# Designing a nanobody against the ribonuclease P protein component

The target is the ribonuclease P protein component from Pseudomonadota.

Target sequence: MPFQSAQRLRHKSEFDRVYREARRCGDAYFAIASCNTGRAFPRLGLSIAGRIVGNAVRRNRIKRLIRESFRQHQHELPPVDIVVNARSGARTADNAAIVRSLEKHWRTVIKQCASS

Starting nanobody, numbered sequentially along its chain: EVQLLESGGGLVQPGGSLRLSCAASGFSSYWNFMSWVRQAPGKGPEWVSAIYIHFESGDYADSVKGRFTISRDNSKNTLYLQMNSLRAEDTAVYYCAKDDFFGDRDLSYRGQGTLVTVSS

Backbone model:
Amino acid sequence: MPFQSAQRLRHKSEFDRVYREARRCGDAYFAIASCNTGRAFPRLGLSIAGRIVGNAVRRNRIKRLIRESFRQHQHELPPVDIVVNARSGARTADNAAIVRSLEKHWRTVIKQCASS
Amino acid sequence: EVQLLESGGGLVQPGGSLRLSCAASGFSSYWNFMSWVRQAPGKGPEWVSAIYIHFESGDYADSVKGRFTISRDNSKNTLYLQMNSLRAEDTAVYYCAKDDFFGDRDLSYRGQGTLVTVSS
């Protein structure tokens, strides 16, 4: 399943709106904010600080894992804008732990949208 | 424009306490997170702590966990770092930092820093 450029948050104003209007969830690995839109599809924004997750290599690995998980689940997700922040727990987590955390959070986003 | 001004540094004995402040302006209170970073003499920058807009609990480096507490006052747009049980290795210039991310872009802001010296 392709992940298209239209599904990315790119501009400061898009991130700011999500933070302003968000429903939230998180754990030791991620802090996630999402808000409803008038679009027909979900979008993803990444906010991953190298200083928190360790270095540029680890940052790029975590970004790839988030994008891949989003791409695999995009057809289950509601039409929300989602911002994913990494927390210090993600610094040393293995790929399986990161993927399990993301899958849990996608389910939470689905539930949060259904109960609004 | 984003402006960050750290204060509260000084000379303190081992085991002592200091409270750092960071006055922030030039951005909305709806930011993702703010953090503290320190740089000891002859070393690279070290992340110390972060606080996220949507979570009240702080996130800490292992070297300071249990001794340092990050907090903020939303009404004053001010970030704090309470430092207890200070050790010689905590000696550094402390910066508050704000990171803005736009997909693949990073914009980072720091103040000029405030010096903390832990010495007998």

All structures and binding outcomes here are computed predictions, and none has been measured.

## Trial 1: Y52A/F55L/S108H

In the binder's CDR2 loop, Tyr52 hydrogen-bonds to the target's Ala86 backbone and leans on its Arg87, while Phe55 covers target Cys25, Gly26 and Ala31. Ser108, in CDR3, grazes target Arg51.

Together, the substitutions are expected to reduce affinity sharply. No reliable binding pose emerges, so the starting design remains the baseline. Losing both aromatic rings is a plausible cause, though His108 may share the blame.

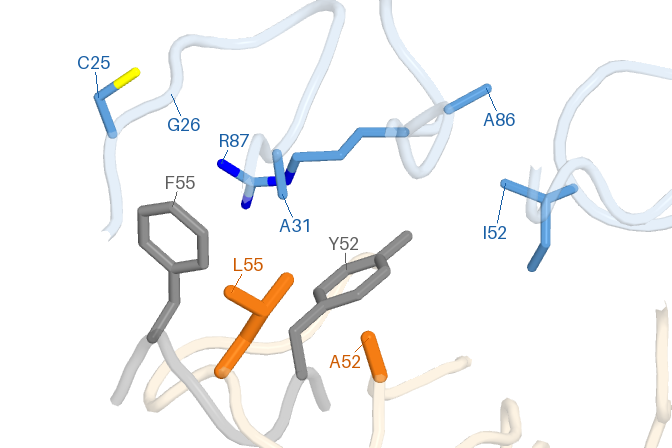
F55L and Y52A, with old side chains in gray, new ones in orange, and target residues including Cys25, Ala31, Ala86 and Arg87 in blue. Each close-up shows one of several predicted models, with close polar atoms joined by dashes; only those that persist from model to model count as bonds in the text.

## Trial 2: A50F

Ala50, in CDR2, makes only glancing contact with target Ile52.

Phenylalanine here is expected to hurt badly and is dropped. The complex cannot be modelled with confidence, perhaps because a space that fits a methyl group has no room for a ring.

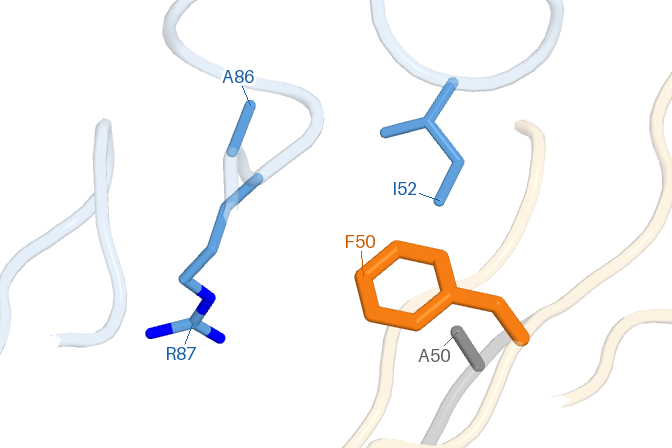
A50F beside target Ile52, Ala86 and Arg87.

## Trial 3: W31Y

Trp31, in CDR1, just brushes target Tyr19.

The swap is expected to enhance affinity, and this design becomes the baseline. Tyr31 makes no lasting contact with the target, so the benefit may be indirect. Binder Ala50 and Tyr52 now rest against target Ile52, and binder Phe55 trades target Gly26 for Ile32, although binder Tyr30 and His54 lose some packing.

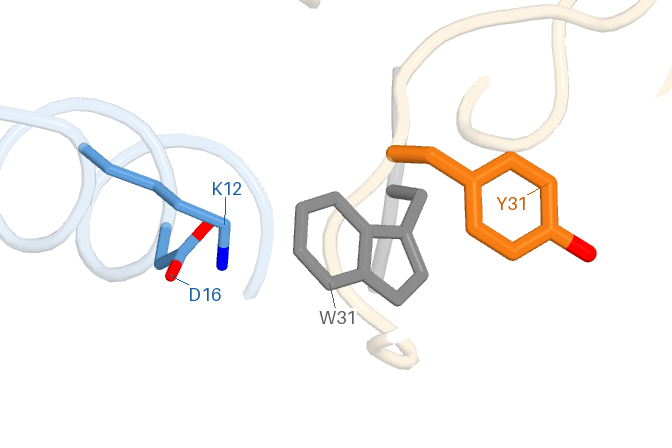
W31Y with target Lys12 and Asp16.

## Trial 4: H54Y/D59Y

Both positions lie in CDR2. His54 sits against target Tyr19, and its backbone hydrogen-bonds to target Arg24. Asp59 forms a salt bridge with target Arg87 and hydrogen-bonds to the backbone and side chain of target Ser88.

This pair is expected to reduce affinity greatly and is discarded, with no dependable pose to inspect. Tyrosine cannot reproduce aspartate's charge or compact shape, which makes D59Y the likelier culprit.

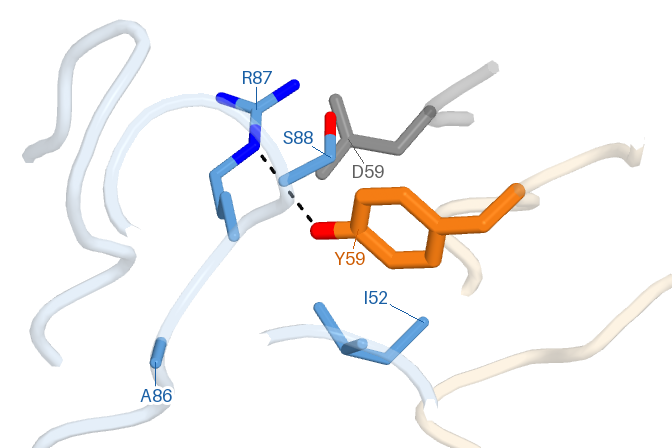
D59Y near target Ala86, Arg87 and Ser88.

## Trial 5: D59W/A97Q

Binder Asp59, the partner of target Arg87 and Ser88, now changes alongside Ala97, which skims target Arg51 from the base of CDR3.

The combination is expected to hurt severely, and the baseline stands. Again the binder cannot be placed reliably. Both trials that replace Asp59 point to a need for its carboxylate, but neither tests it alone.

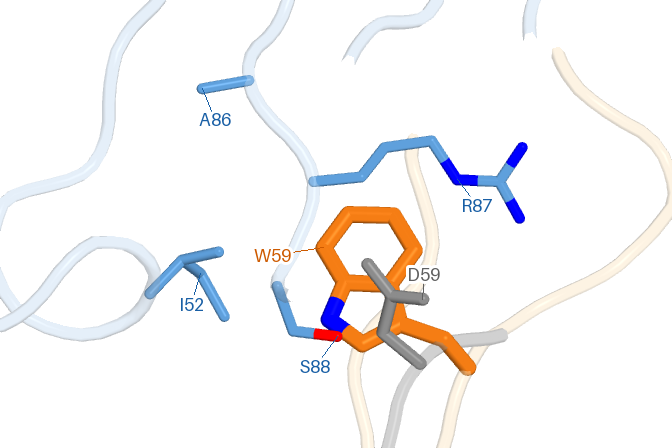
D59W with target Ile52, Arg87 and Ser88.

## Trial 6: A50F/D99W/F101Q

Binder Ala50 rests on target Ile52. In CDR3, Asp99 forms a salt bridge with target Arg51, while Phe101 lies against target Lys12 and Phe15 and hydrogen-bonds through its backbone to target Ser47.

These substitutions are expected to reduce affinity steeply and are not kept. No convincing pose results. A50F was already damaging alone, so little can be concluded about the other two, though losing a salt bridge may add to the cost.

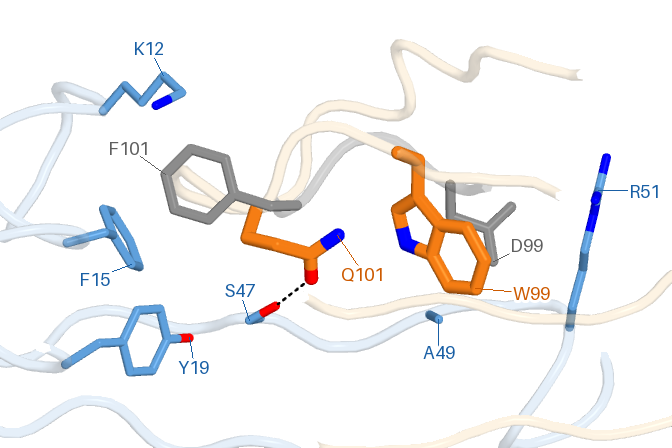
F101Q and D99W among target Lys12, Phe15, Ser47 and Arg51.

## Trial 7: Y30G/H54F/F102Y

Tyr30, in CDR1, has no persistent partner in this baseline, and binder His54 contacts target Tyr19 and Arg24. Phe102, in CDR3, touches target Arg10 and Phe15, with a backbone hydrogen bond to target Arg59.

Affinity is expected to stay about the same, so the baseline is unchanged. Gly30 remains unengaged, Phe54 keeps the histidine's contacts, and Tyr102 lies along target His11, Lys12 and Phe15. The contacts at binder position 54 seem to need only a ring and a backbone, which either residue supplies.

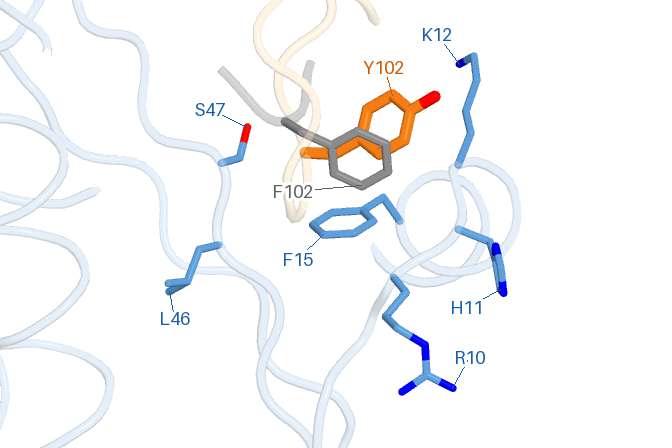
F102Y alongside target Arg10, His11, Lys12 and Phe15.

## Trial 8: F101A

Binder Phe101 sets its ring against target Lys12 and Phe15, and its backbone bonds to target Ser47.

Trimming it to alanine is expected to help, giving a new baseline. Ala101 keeps the backbone bond and tucks against target Ala49. Nearby, the backbone of binder Gly103 gains hydrogen bonds to target Lys63 and the target's Leu46 backbone. Although some contacts are lost, the smaller residue probably lets CDR3 settle closer to the target's strand.

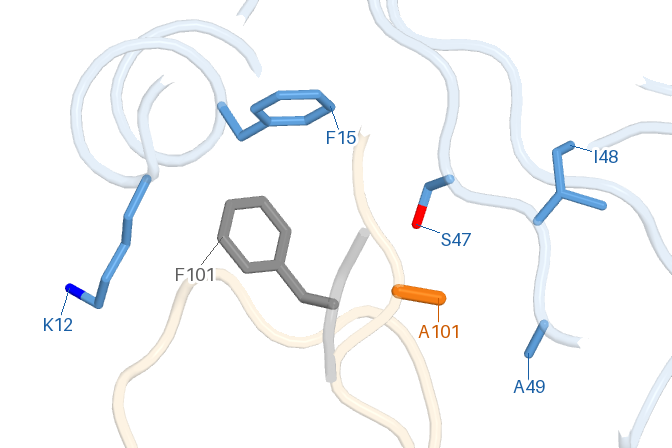
F101A with target Lys12, Phe15, Ser47 and Ala49.

## Trial 9: Y30G/D106E/Y109R

In CDR3, Asp106 forms a salt bridge with target Arg59 and hydrogen-bonds to the target's Gly50 backbone. Binder Tyr30 and Tyr109 only graze target Tyr19 and Arg51, respectively.

The set is expected to enhance affinity, and all three substitutions join the baseline. Glu106 preserves the aspartate's polar interactions and also reaches target Ala49, which binder Ala101 lets go. Gly30 and Arg109 stay peripheral. The longer acid may fit better, but its contribution is not isolated.

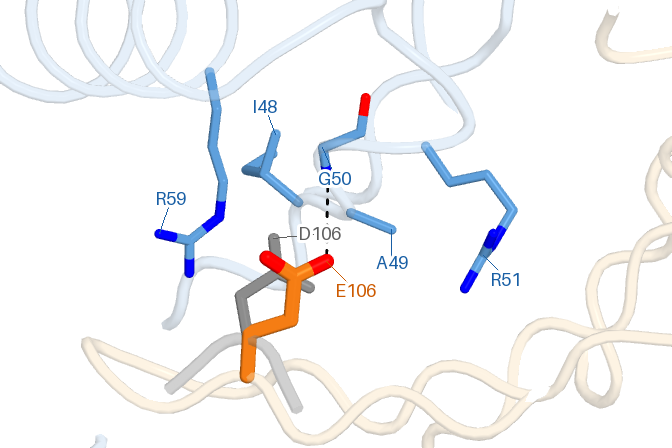
D106E beside target Ala49, Gly50 and Arg59.

## Trial 10: F102Y/G103D

Binder Phe102 lies along target His11, Lys12 and Phe15. Its neighbor Gly103 pairs backbone to backbone with target Leu46.

The pair is expected to help and is carried into the baseline. Tyr102 keeps the same partners. Asp103 retains the backbone pairing, adds a salt bridge to target Arg8 and contacts target Arg10, while its backbone bonds to target Arg59 and Lys63. An extra acid suits such a basic patch and is the likelier source of the gain, though the two substitutions are not separated.

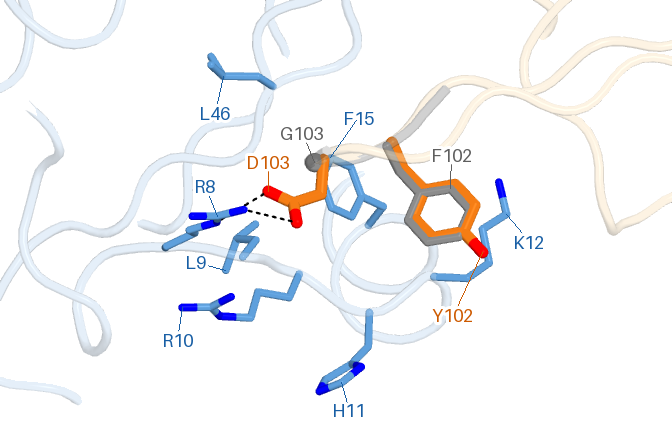
G103D and F102Y with target Arg8, Arg10, His11, Phe15 and Leu46.

## Trial 11: N32Y

Asn32, in CDR1, nestles against target Tyr19 and hydrogen-bonds to it, as well as to target Ser47 and Asn85.

Tyrosine is expected to reduce affinity markedly and is rejected. It finds no stable contact, and binder Tyr52 loses its packing against target Asn85 and Ala86. The ring is probably too large for the polar niche that the amide fills.

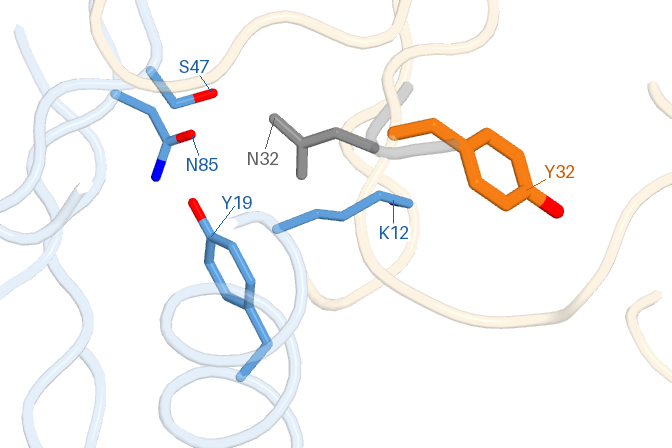
N32Y near target Tyr19, Ser47 and Asn85.

## Trial 12: A101T

Binder Ala101 touches target Ala49 in the current baseline and bonds through its backbone to target Ser47.

Threonine is expected to hurt, so alanine stays. Thr101 keeps the bond and spreads across target Ser47, Ile48 and Ala49, but binder Asn32 loses its hydrogen bond to target Tyr19, and binder Phe33 and Ala50 lose packing. The branched side chain seems to gain local contact at the expense of the wider fit.

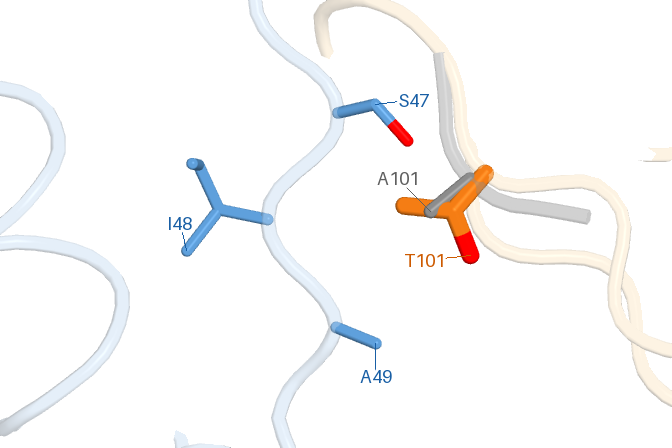
A101T along target Ser47, Ile48 and Ala49.

## Trial 13: D100E/E106A

In CDR3, Asp100 forms a salt bridge with target Lys12. Glu106 does the same with target Arg59 and also engages target Ala49 and Gly50.

Changing both is expected to reduce affinity, and the baseline holds. Glu100 has no consistent partner, Ala106 hardly reaches target Arg59, and binder Asn32 loses its hold on target Tyr19 and Asn85. The missing salt bridges probably contribute, and Glu100 suggests that an acid's length matters as well as its charge.

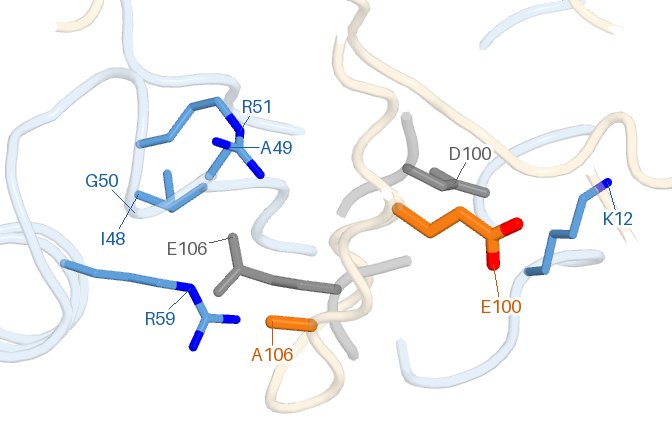
E106A and D100E with target Lys12, Ala49, Gly50 and Arg59.

## Trial 14: F55L/Y102R

Binder Phe55 covers the target's strand residues Arg24, Ala31, Ile32 and Ala33. Binder Tyr102 rests along target His11, Lys12 and Phe15.

These substitutions are expected to hurt a great deal and are set aside. Leu55 makes only faint contact, while Arg102 keeps target Lys12 and Phe15 but loses His11. Leucine may be too short to replace the ring, and arginine brings positive charge to an already basic surface. Either could explain the result.

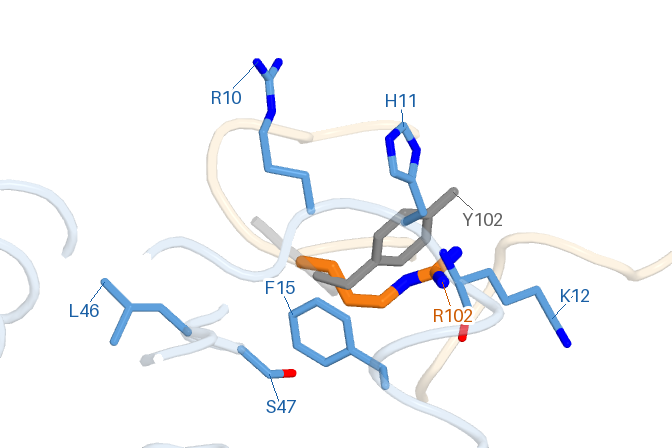
Y102R beside target Arg10, His11, Lys12 and Phe15.

## Trial 15: N32H

This trial returns to binder Asn32 and its hydrogen bonds with target Tyr19, Ser47 and Asn85.

Histidine is expected to reduce affinity, though less than tyrosine does, and is not adopted. His32 still touches target Tyr19 and bonds to target Asn85, but the other hydrogen bonds disappear. A small polar ring appears to be only a partial stand-in for the amide.

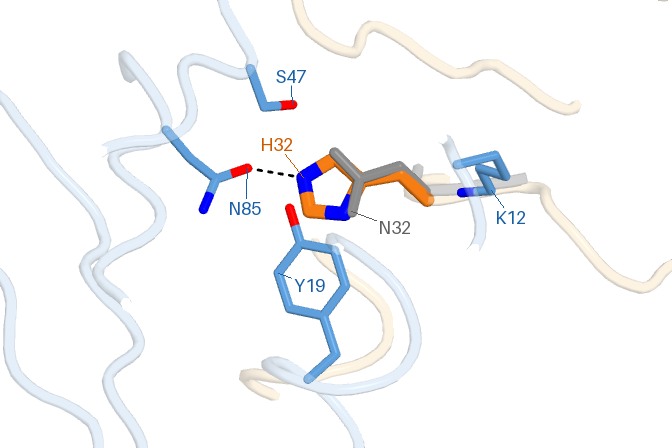
N32H among target Tyr19, Ser47 and Asn85.

## Trial 16: G30Y/F33L/A101S

In CDR1, Gly30 skims target Lys12, and Phe33 lies over target Ala49, Arg51 and Ile52. Binder Ala101 contacts target Ser47 and Ala49.

The trio is expected to hurt heavily, leaving the baseline in place. Tyr30 reaches target Tyr19 and Arg20, and Ser101 adds a hydrogen bond to the target's Ile48 backbone. However, Leu33 retains only target Ile52, and binder Asn32 parts from target Tyr19 and Ser47. Those losses plausibly outweigh the gains, though no single substitution can be blamed.

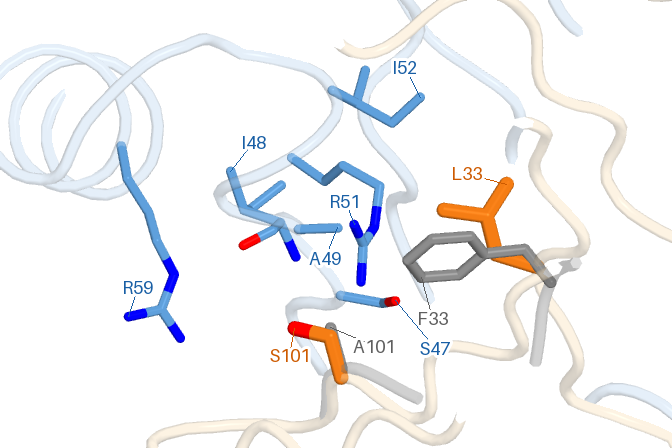
A101S and F33L with target Ser47, Ile48, Ala49, Arg51 and Ile52.

## The final design: Y30G/W31Y/F101A/F102Y/G103D/D106E/Y109R

The best design overall comes from trial 10 and includes the substitutions kept in trials 3, 8 and 9. Its interface is modelled with confidence, and its predicted binding is far better than that of the starting nanobody.

Final sequence: EVQLLESGGGLVQPGGSLRLSCAASGFSSGYNFMSWVRQAPGKGPEWVSAIYIHFESGDYADSVKGRFTISRDNSKNTLYLQMNSLRAEDTAVYYCAKDDAYDDRELSRRGQGTLVTVSS

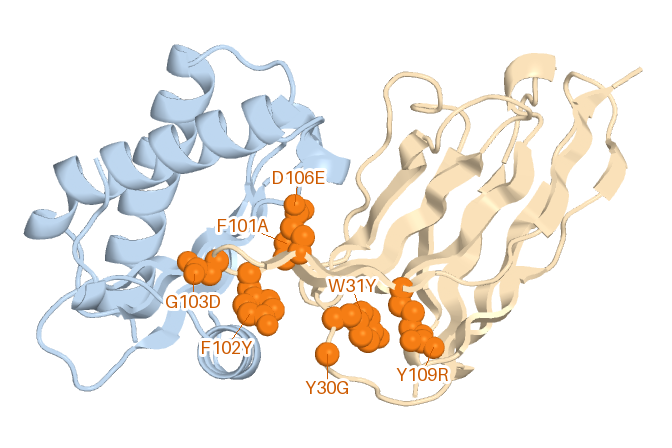
The whole final complex, with the target in pale blue, the binder in pale orange and the side chains that differ from the start as orange spheres.

## What this target wants from a binder

The predictions favor acids placed to meet the target's basic side chains. Binder Asp59 pairs with target Arg87, Asp99 with Arg51, Asp100 with Lys12, Asp103 with Arg8, Asp104 with Arg8 and Lys63, and Glu106 with Arg59.

They also favor aromatic rings for packing. Binder Phe33, Tyr52 and framework Trp47 gather around target Ile52, and binder Phe55 covers the strand at target Ala31 to Ala33. Histidine or phenylalanine at binder position 54 can meet target Tyr19, as can phenylalanine or tyrosine at 102 meet target Phe15.

Where the fit appears tight, compact binder residues do best: alanine at 50 and 101, and asparagine at 32 for its hydrogen bonds.

The predictions argue against adding bulk at those positions. More tentatively, since the evidence comes from combined substitutions, they discourage removing the paired acids, replacing the rings at 33, 52 and 55 with smaller aliphatic groups, and placing a positive charge at 102. A side chain that touches more of the target can still lower predicted affinity, so each substitution is best judged by what happens across the whole interface.